Q: The target is a nuclear transport factor 2 family protein from Enterobacter.

Target sequence: MIDEIINQFVDYYSEISIRPPHFLDGIYHPDVILTDPFGCYHGLSELKKSLSSLVLKINVRYLLIDEPLINDSSFAITWTLYWSHSLLTLNKVEELNGCTHAYIYNGKVISQVNYYDLGELLYEKIPVLSFAIKKIKKQQNRKP

Starting minibinder: SPEEDELVLSVKAKRRDGRRYIRVSMKDGEQFVAFLDDPEEVRRLLHMEPWELAMAIEALQRRQ

All structures and binding changes here are computed predictions, not laboratory observations.

The first trial combines K14R and D17Q. In the binder's first strand, K14 forms a salt bridge with target D11, while loop residue D17 has a backbone hydrogen bond to target E67, close to its like charge. Is the pair an upgrade for binding?

A: Yes, a predicted upgrade, and it becomes the working design. R14 keeps the salt bridge, rests against target V10 and hydrogen-bonds to target S14, while Q17 only grazes E67. Arginine's reach and the removal of a repelling charge may both help, but their effects are not separated.

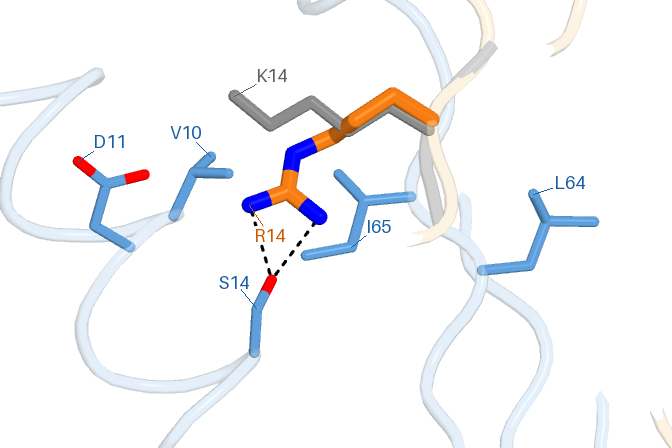
K14R is shown with the old side chain gray, the new one orange, and target V10, D11, S14, L64 and I65 blue. Only one of the repeated predictions is pictured each time, with dashes for its possible hydrogen bonds; some don't hold up in repeat predictions, and the text doesn't count them.

Q: R14N replaces that arginine, which touches target V10, D11 and S14. Does this variant hold on more tightly?

A: Seemingly not; its predicted grip loosens greatly, and no reliable bound arrangement emerges. Asparagine is short and neutral, so it probably cannot engage D11 as lysine and arginine do. R14 stays.

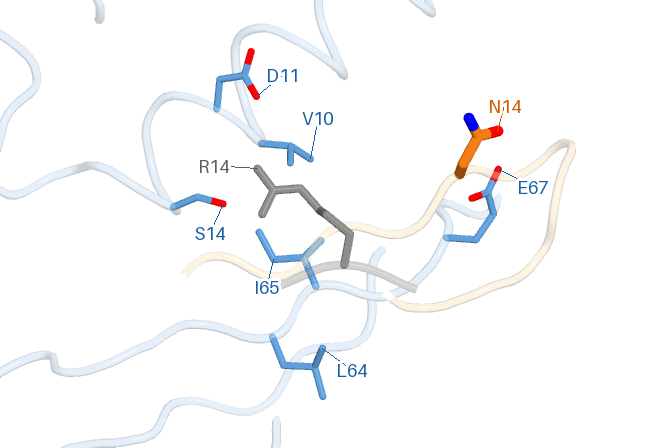
R14N is overlaid on the earlier pose, near target V10, D11 and S14.

Q: Binder L46, in the second helix, nestles against target Y62 and Y82. Does L46M weaken or strengthen the grip?

A: Neither; the modelled grip is essentially unchanged, so L46 remains. Methionine meets the same tyrosines, suggesting that a flexible hydrophobic chain can stand in for leucine. Elsewhere, binder Q17 gains a backbone hydrogen bond to target E67, and binder H47 loses its bond to target E95.

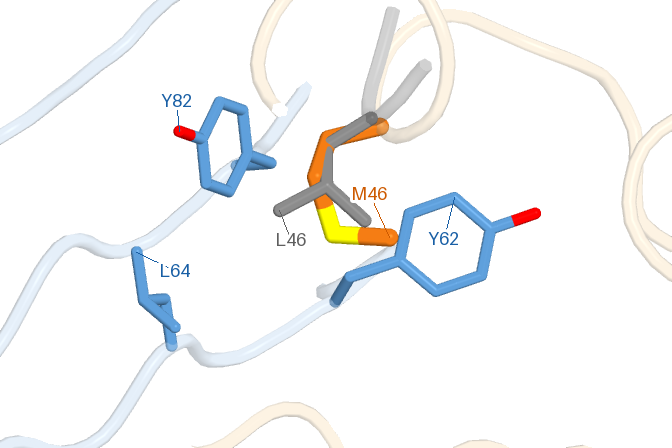
L46M appears beside target Y62, L64 and Y82.

Q: Binder P50, in the third helix, only brushes target R61 and Y62. Would swapping in P50E be an upgrade?

A: No, a predicted downgrade, and it is set aside. E50 lies against Y62 and makes a backbone hydrogen bond to it, and binder Q17 gains one to target E67. These added contacts do not explain the decline; perhaps proline's rigidity helps shape the start of the helix.

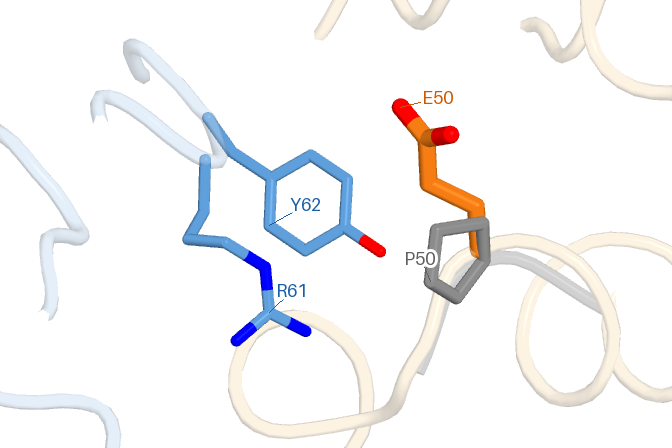
P50E appears with target R61 and Y62.

Q: L46I alters the binder leucine that sits against target Y62 and Y82. Does that give a tighter hold?

A: Seemingly not; the computed hold is far looser, and leucine is retained. The variant cannot be placed on the target with confidence. Unlike leucine and methionine, isoleucine branches right beside the backbone, which may suit neither the helix nor the space by the tyrosines.

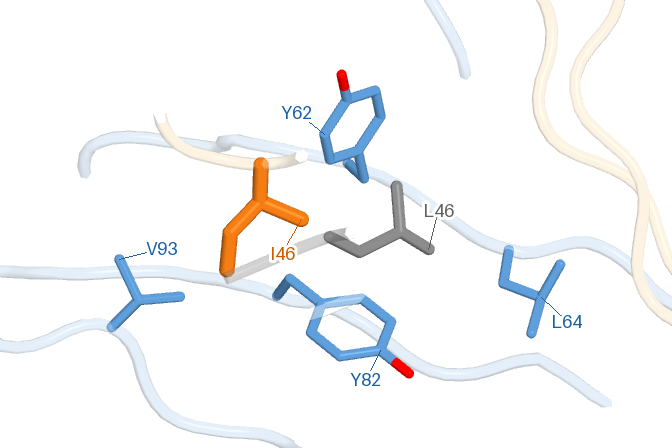
L46I is shown among target Y62, L64, Y82 and V93.

Q: Binder K12, in the first strand, forms salt bridges with target D11 and E15. Binder H47, in the second helix, touches target Y82 and V93 and hydrogen-bonds to E95. Do K12R and H47N together weaken or strengthen the grip?

A: They weaken it sharply in the prediction, and neither is kept. R12 preserves both bridges but approaches the positive target R19, while N47 scarcely reaches the histidine's partners. Repulsion, lost packing or both could outweigh the backbone hydrogen bond that binder Q17 gains to target E67.

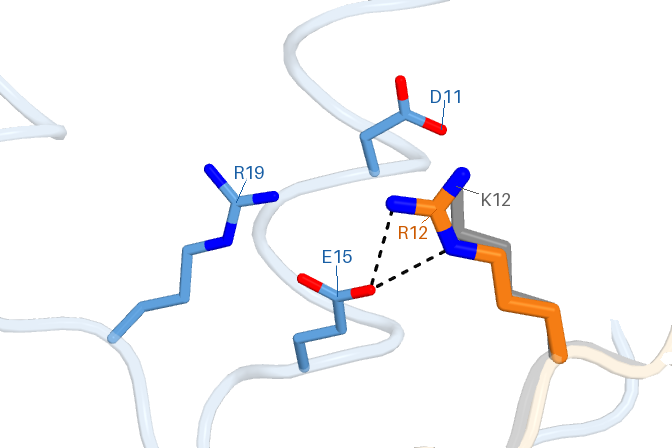
K12R appears with target D11, E15 and R19.

Q: Suppose someone swaps in V11Q and L46I. Binder V11, in the first strand, leans on target Y62, and L46 on Y62 and Y82. Is that an upgrade?

A: No, a large predicted downgrade with no dependable binding geometry, so both are dropped. L46I is already very damaging alone, which leaves the effect of a polar glutamine at position 11 unknown.

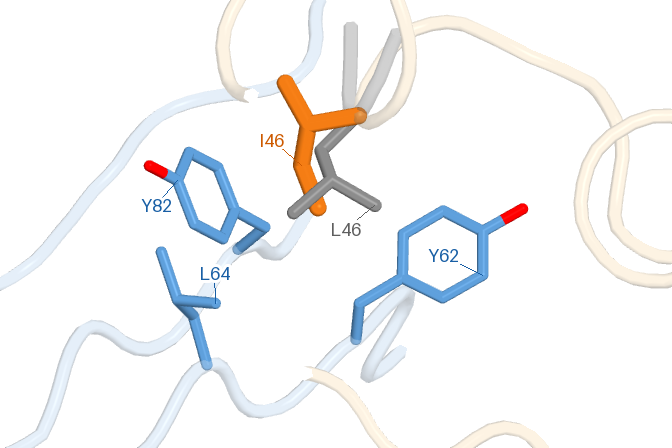
L46I is drawn beside target Y62, L64 and Y82.

Q: Binder Y21, in the second strand, makes no consistent contact with the target. Does the Y21S variant hold on more tightly?

A: Seemingly yes; predicted binding improves, and Y21S joins the working design. Serine makes no consistent contact either, so the interface does not explain the gain. An effect on the binder's own fold is possible.

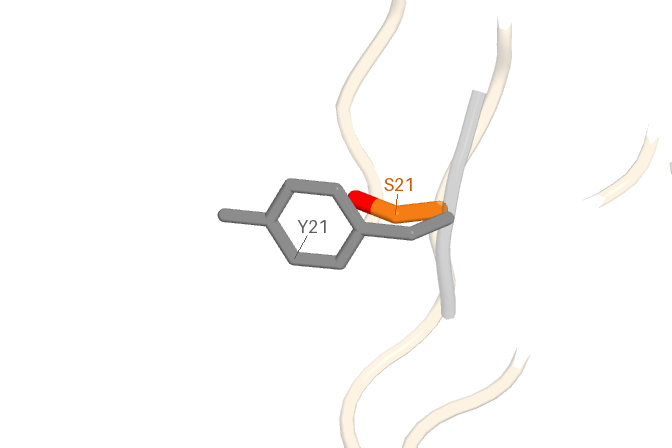
Y21S is shown with no target residue near enough to draw.

Q: Binder K12 pairs with target D11 and E15, while binder A13 touches target L64 and bonds backbone to backbone with I65. Do K12N and A13Y weaken or strengthen the grip?

A: They greatly weaken the modelled grip and are discarded. The binder's placement becomes uncertain. Asparagine removes a charge facing two acids, and tyrosine may be too bulky where the backbones meet; either could be responsible.

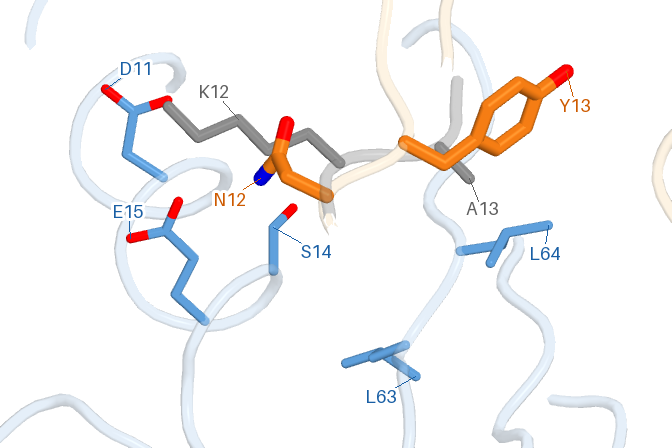
A13Y and K12N appear with target D11, S14, E15, L63 and L64.

Q: V11F and A13Q change the binder valine against target Y62 and the alanine against L64 and I65. Would they be an upgrade?

A: No, a steep downgrade in predicted binding, and the working design stands. No trustworthy complex emerges. Both side chains grow, so crowding along the paired strands is plausible, though it cannot be pinned on either mutation.

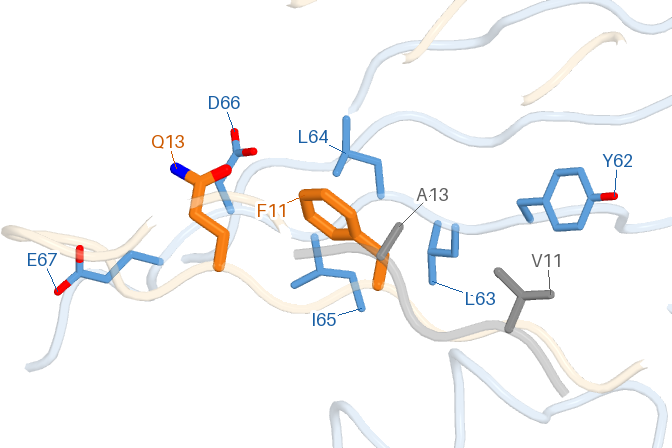
A13Q and V11F are overlaid on the earlier pose, along target Y62 through E67.

Q: Binder loop residue E49 forms a salt bridge with target R61, and L53 in the third helix touches target Y62. Does a variant with E49H and L53Y hold on more tightly?

A: Seemingly not; its expected grip is far weaker, and it is not carried forward. Its position on the target is unresolved. Losing the acid or forcing a larger ring against Y62 might contribute.

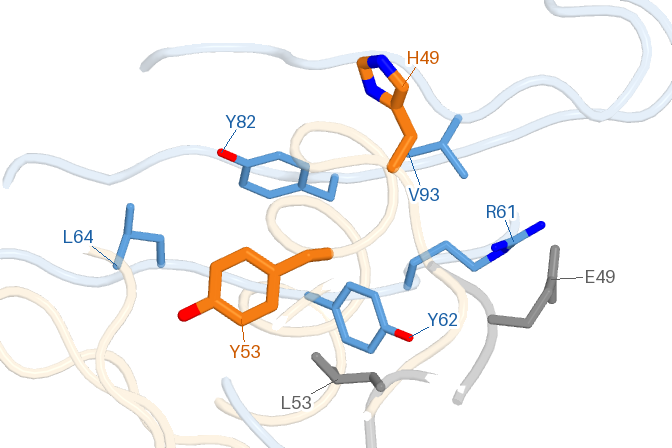
E49H and L53Y are overlaid on the earlier pose, near target R61, Y62 and Y82.

Q: Binder R43, in the second helix, makes a salt bridge with target E95. Does R43H weaken or strengthen the grip?

A: It weakens the predicted grip severely, so R43 stays. H43 instead contacts target R61 and Y62, hydrogen-bonding to R61, and binder R15 picks up target L64. The change of partners suggests a shifted binder, with the shorter, mostly neutral histidine unable to replace the link to E95.

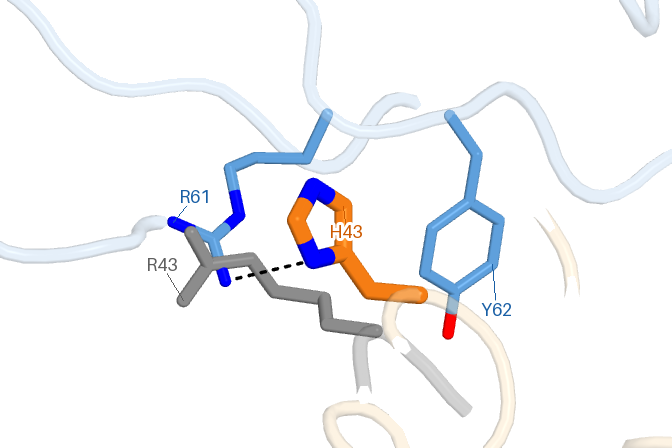
R43H appears by target R61 and Y62, with the old binder overlaid on the new pose.

Q: Suppose L46Y and E49F replace the binder leucine against target Y62 and Y82 and the glutamate paired with target R61. Is that an upgrade?

A: No, a major computed downgrade, and neither is adopted. There is no convincing bound structure to inspect. Two added rings may overcrowd this patch, but their separate effects are unknown.

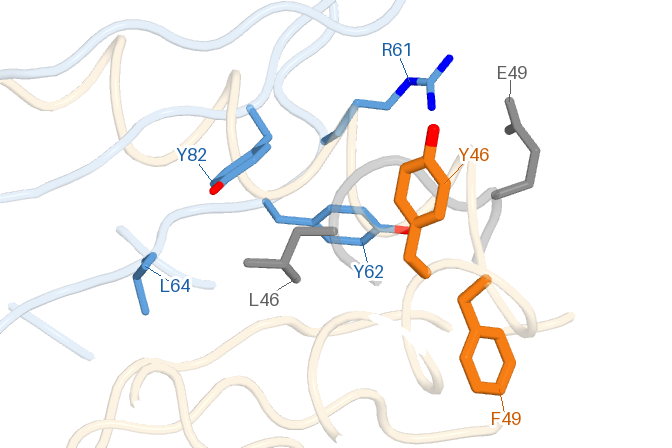
L46Y and E49F are overlaid on the earlier pose, by target R61, Y62, L64 and Y82.

Q: In the binder's second helix, V42 just grazes target L64, and L46 meets Y62 and Y82. Do V42L and L46A give a tighter hold?

A: Seemingly not; the modelled hold loosens greatly, and both are left out. L42 reaches target Y62, L64 and Y82. A46 touches Y62, Y82 and V93, with backbone hydrogen bonds to R61 and Y62. Binder R15 and I22 also gain contacts, but binder H47 leaves Y82, and binder M48 loses its backbone bond to Y62. The helix may be settling into a less favorable position.

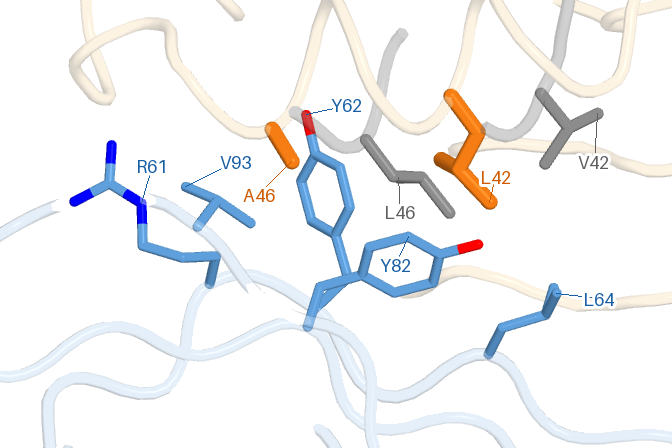
L46A and V42L appear among target R61, Y62, L64, Y82 and V93.

Q: Binder K12 bridges to target D11 and E15, and binder L53 rests on target Y62. Do K12R and L53F weaken or strengthen the grip?

A: They weaken it drastically in the prediction, leaving no well-defined complex, and are not kept. K12R and an aromatic residue at position 53 each now appear in two poor pairs. That makes both suspect, although neither is tested alone.

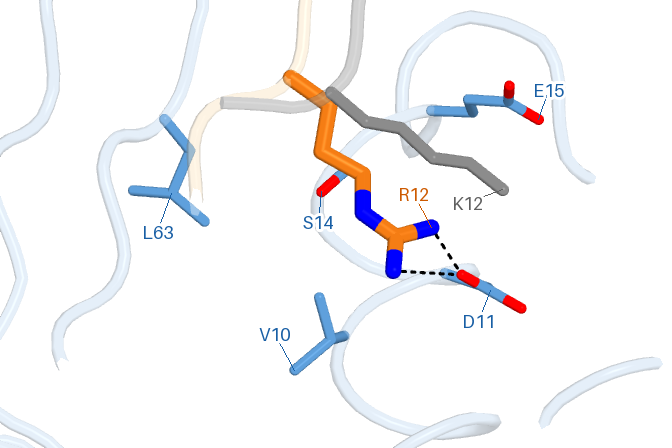
K12R is drawn with target V10, D11, S14, E15 and L63.

Q: In the binder's first strand, S10 hydrogen-bonds to target E15. Binder R15 pairs its backbone with target I65 and E67 and forms a salt bridge with D66. Would S10H with R15H be an upgrade?

A: No, a large predicted downgrade, so the working design is unchanged. H10 touches target E15 and I18 without serine's hydrogen bond. H15 keeps the backbone pairing and hydrogen-bonds to D66. Binder K12 and R14 lose their salt bridges to E15 and D11 respectively, so the damage may spread along the strand.

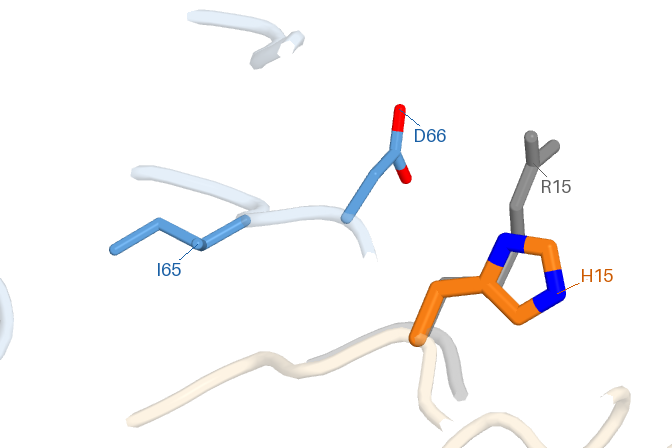
R15H appears beside target I65 and D66.

Q: Binder R16, in the first strand, lies against target E67, and binder L46 against target Y62 and Y82. Does the variant with R16A and L46E hold on more tightly?

A: Seemingly not; its computed grip is much looser, with no settled placement, and it is dropped. Burying a charge against the tyrosines is probably costly, and removing a positive residue beside E67 may add to that.

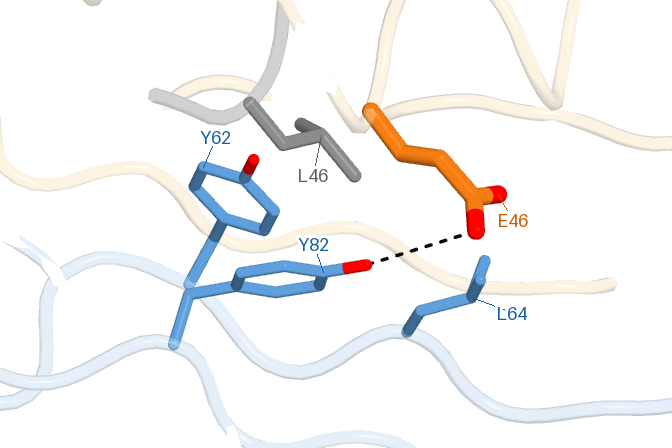
L46E is shown with target Y62, L64 and Y82.

Q: Neither binder R20, in the second strand, nor L60, in the third helix, touches the target consistently. Do R20Y and L60I weaken or strengthen the grip?

A: They strengthen the predicted grip, and both enter the working design. Y20 settles against target L64, I60 still has no lasting contact, and binder R15 loses its salt bridge to target D66. Covering the hydrophobic L64 with a ring is a plausible benefit, but L60I could also contribute.

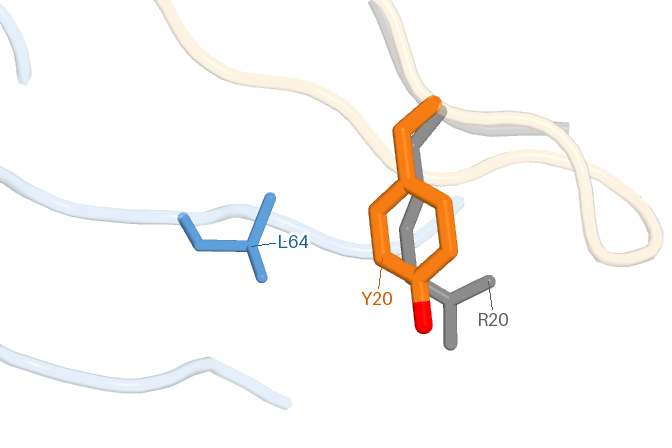
R20Y appears beside target L64.

Q: Binder R15 touches target D66 and pairs with the backbone of I65 and E67, while binder E49 bridges to target R61. Would R15K with E49K be an upgrade?

A: No, more of a wash in the prediction, and neither is retained. K15 keeps the same contacts, K49 only skims target R61 and Y62, and binder L46 gains contact with target L64. The salt bridge to R61 therefore looks dispensable here, which hints that the earlier poor pairs involving E49 suffer from more than its loss.

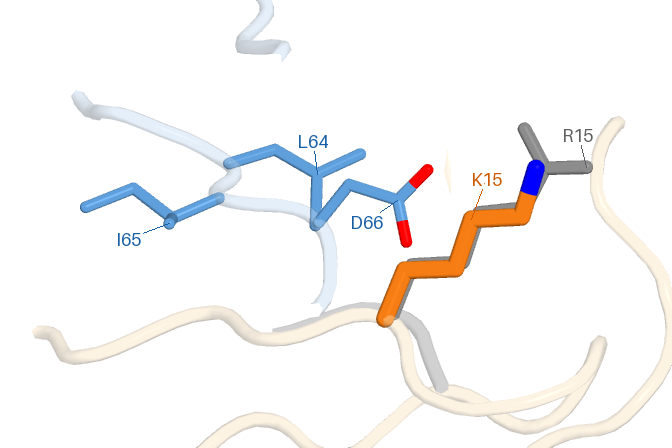
R15K is drawn with target L64, I65 and D66.

Q: Which design ranks best overall?

A: The one carrying K14R, D17Q, R20Y, Y21S and L60I. It is predicted to bind far better than the start, with a confidently modelled interface.

Its sequence: SPEEDELVLSVKARRRQGRYSIRVSMKDGEQFVAFLDDPEEVRRLLHMEPWELAMAIEAIQRRQ

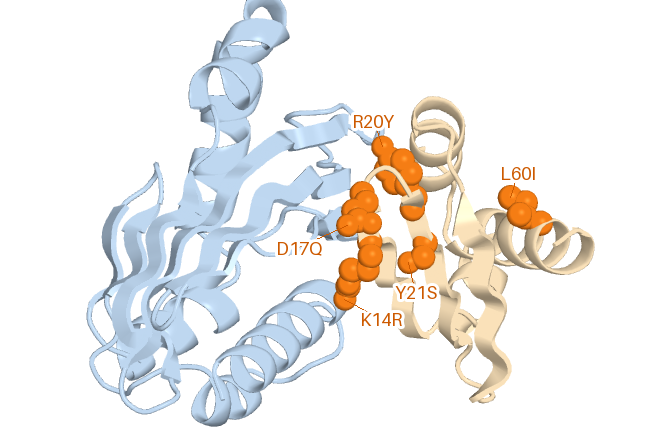
The whole final complex shows the target in pale blue and the binder in pale orange, with side chains that differ from the start as orange spheres.

Q: What does this target want from a binder?

A: The predictions favor a strand whose backbone, at binder positions 13 and 15, pairs with target I65 and E67. Long, positive side chains face the acids nearby: binder K12 and R14 at target D11, K12 also at E15, and R16 at E67. Small binder residues S10, V11 and A13 fit along this strand, and every pair that enlarges one fares much worse.

They also favor hydrophobic cover over target Y62, L64 and Y82. Binder position 46 takes leucine or methionine, supported by V11, L53 and Y20. At the edge of that patch, binder H47 covers target Y82 and V93 and joins binder R43 in engaging target E95. Proline is preferred to glutamate at binder position 50, and serine to tyrosine at 21, while the charge at 49 appears negotiable.

The clearest mutations to avoid are R14N, R43H and L46I, each very costly to predicted binding on its own. Replacing K12 or H47, putting a ring at 53, or making 46 tiny, charged or aromatic also looks unfavorable, though that evidence comes only from paired mutations.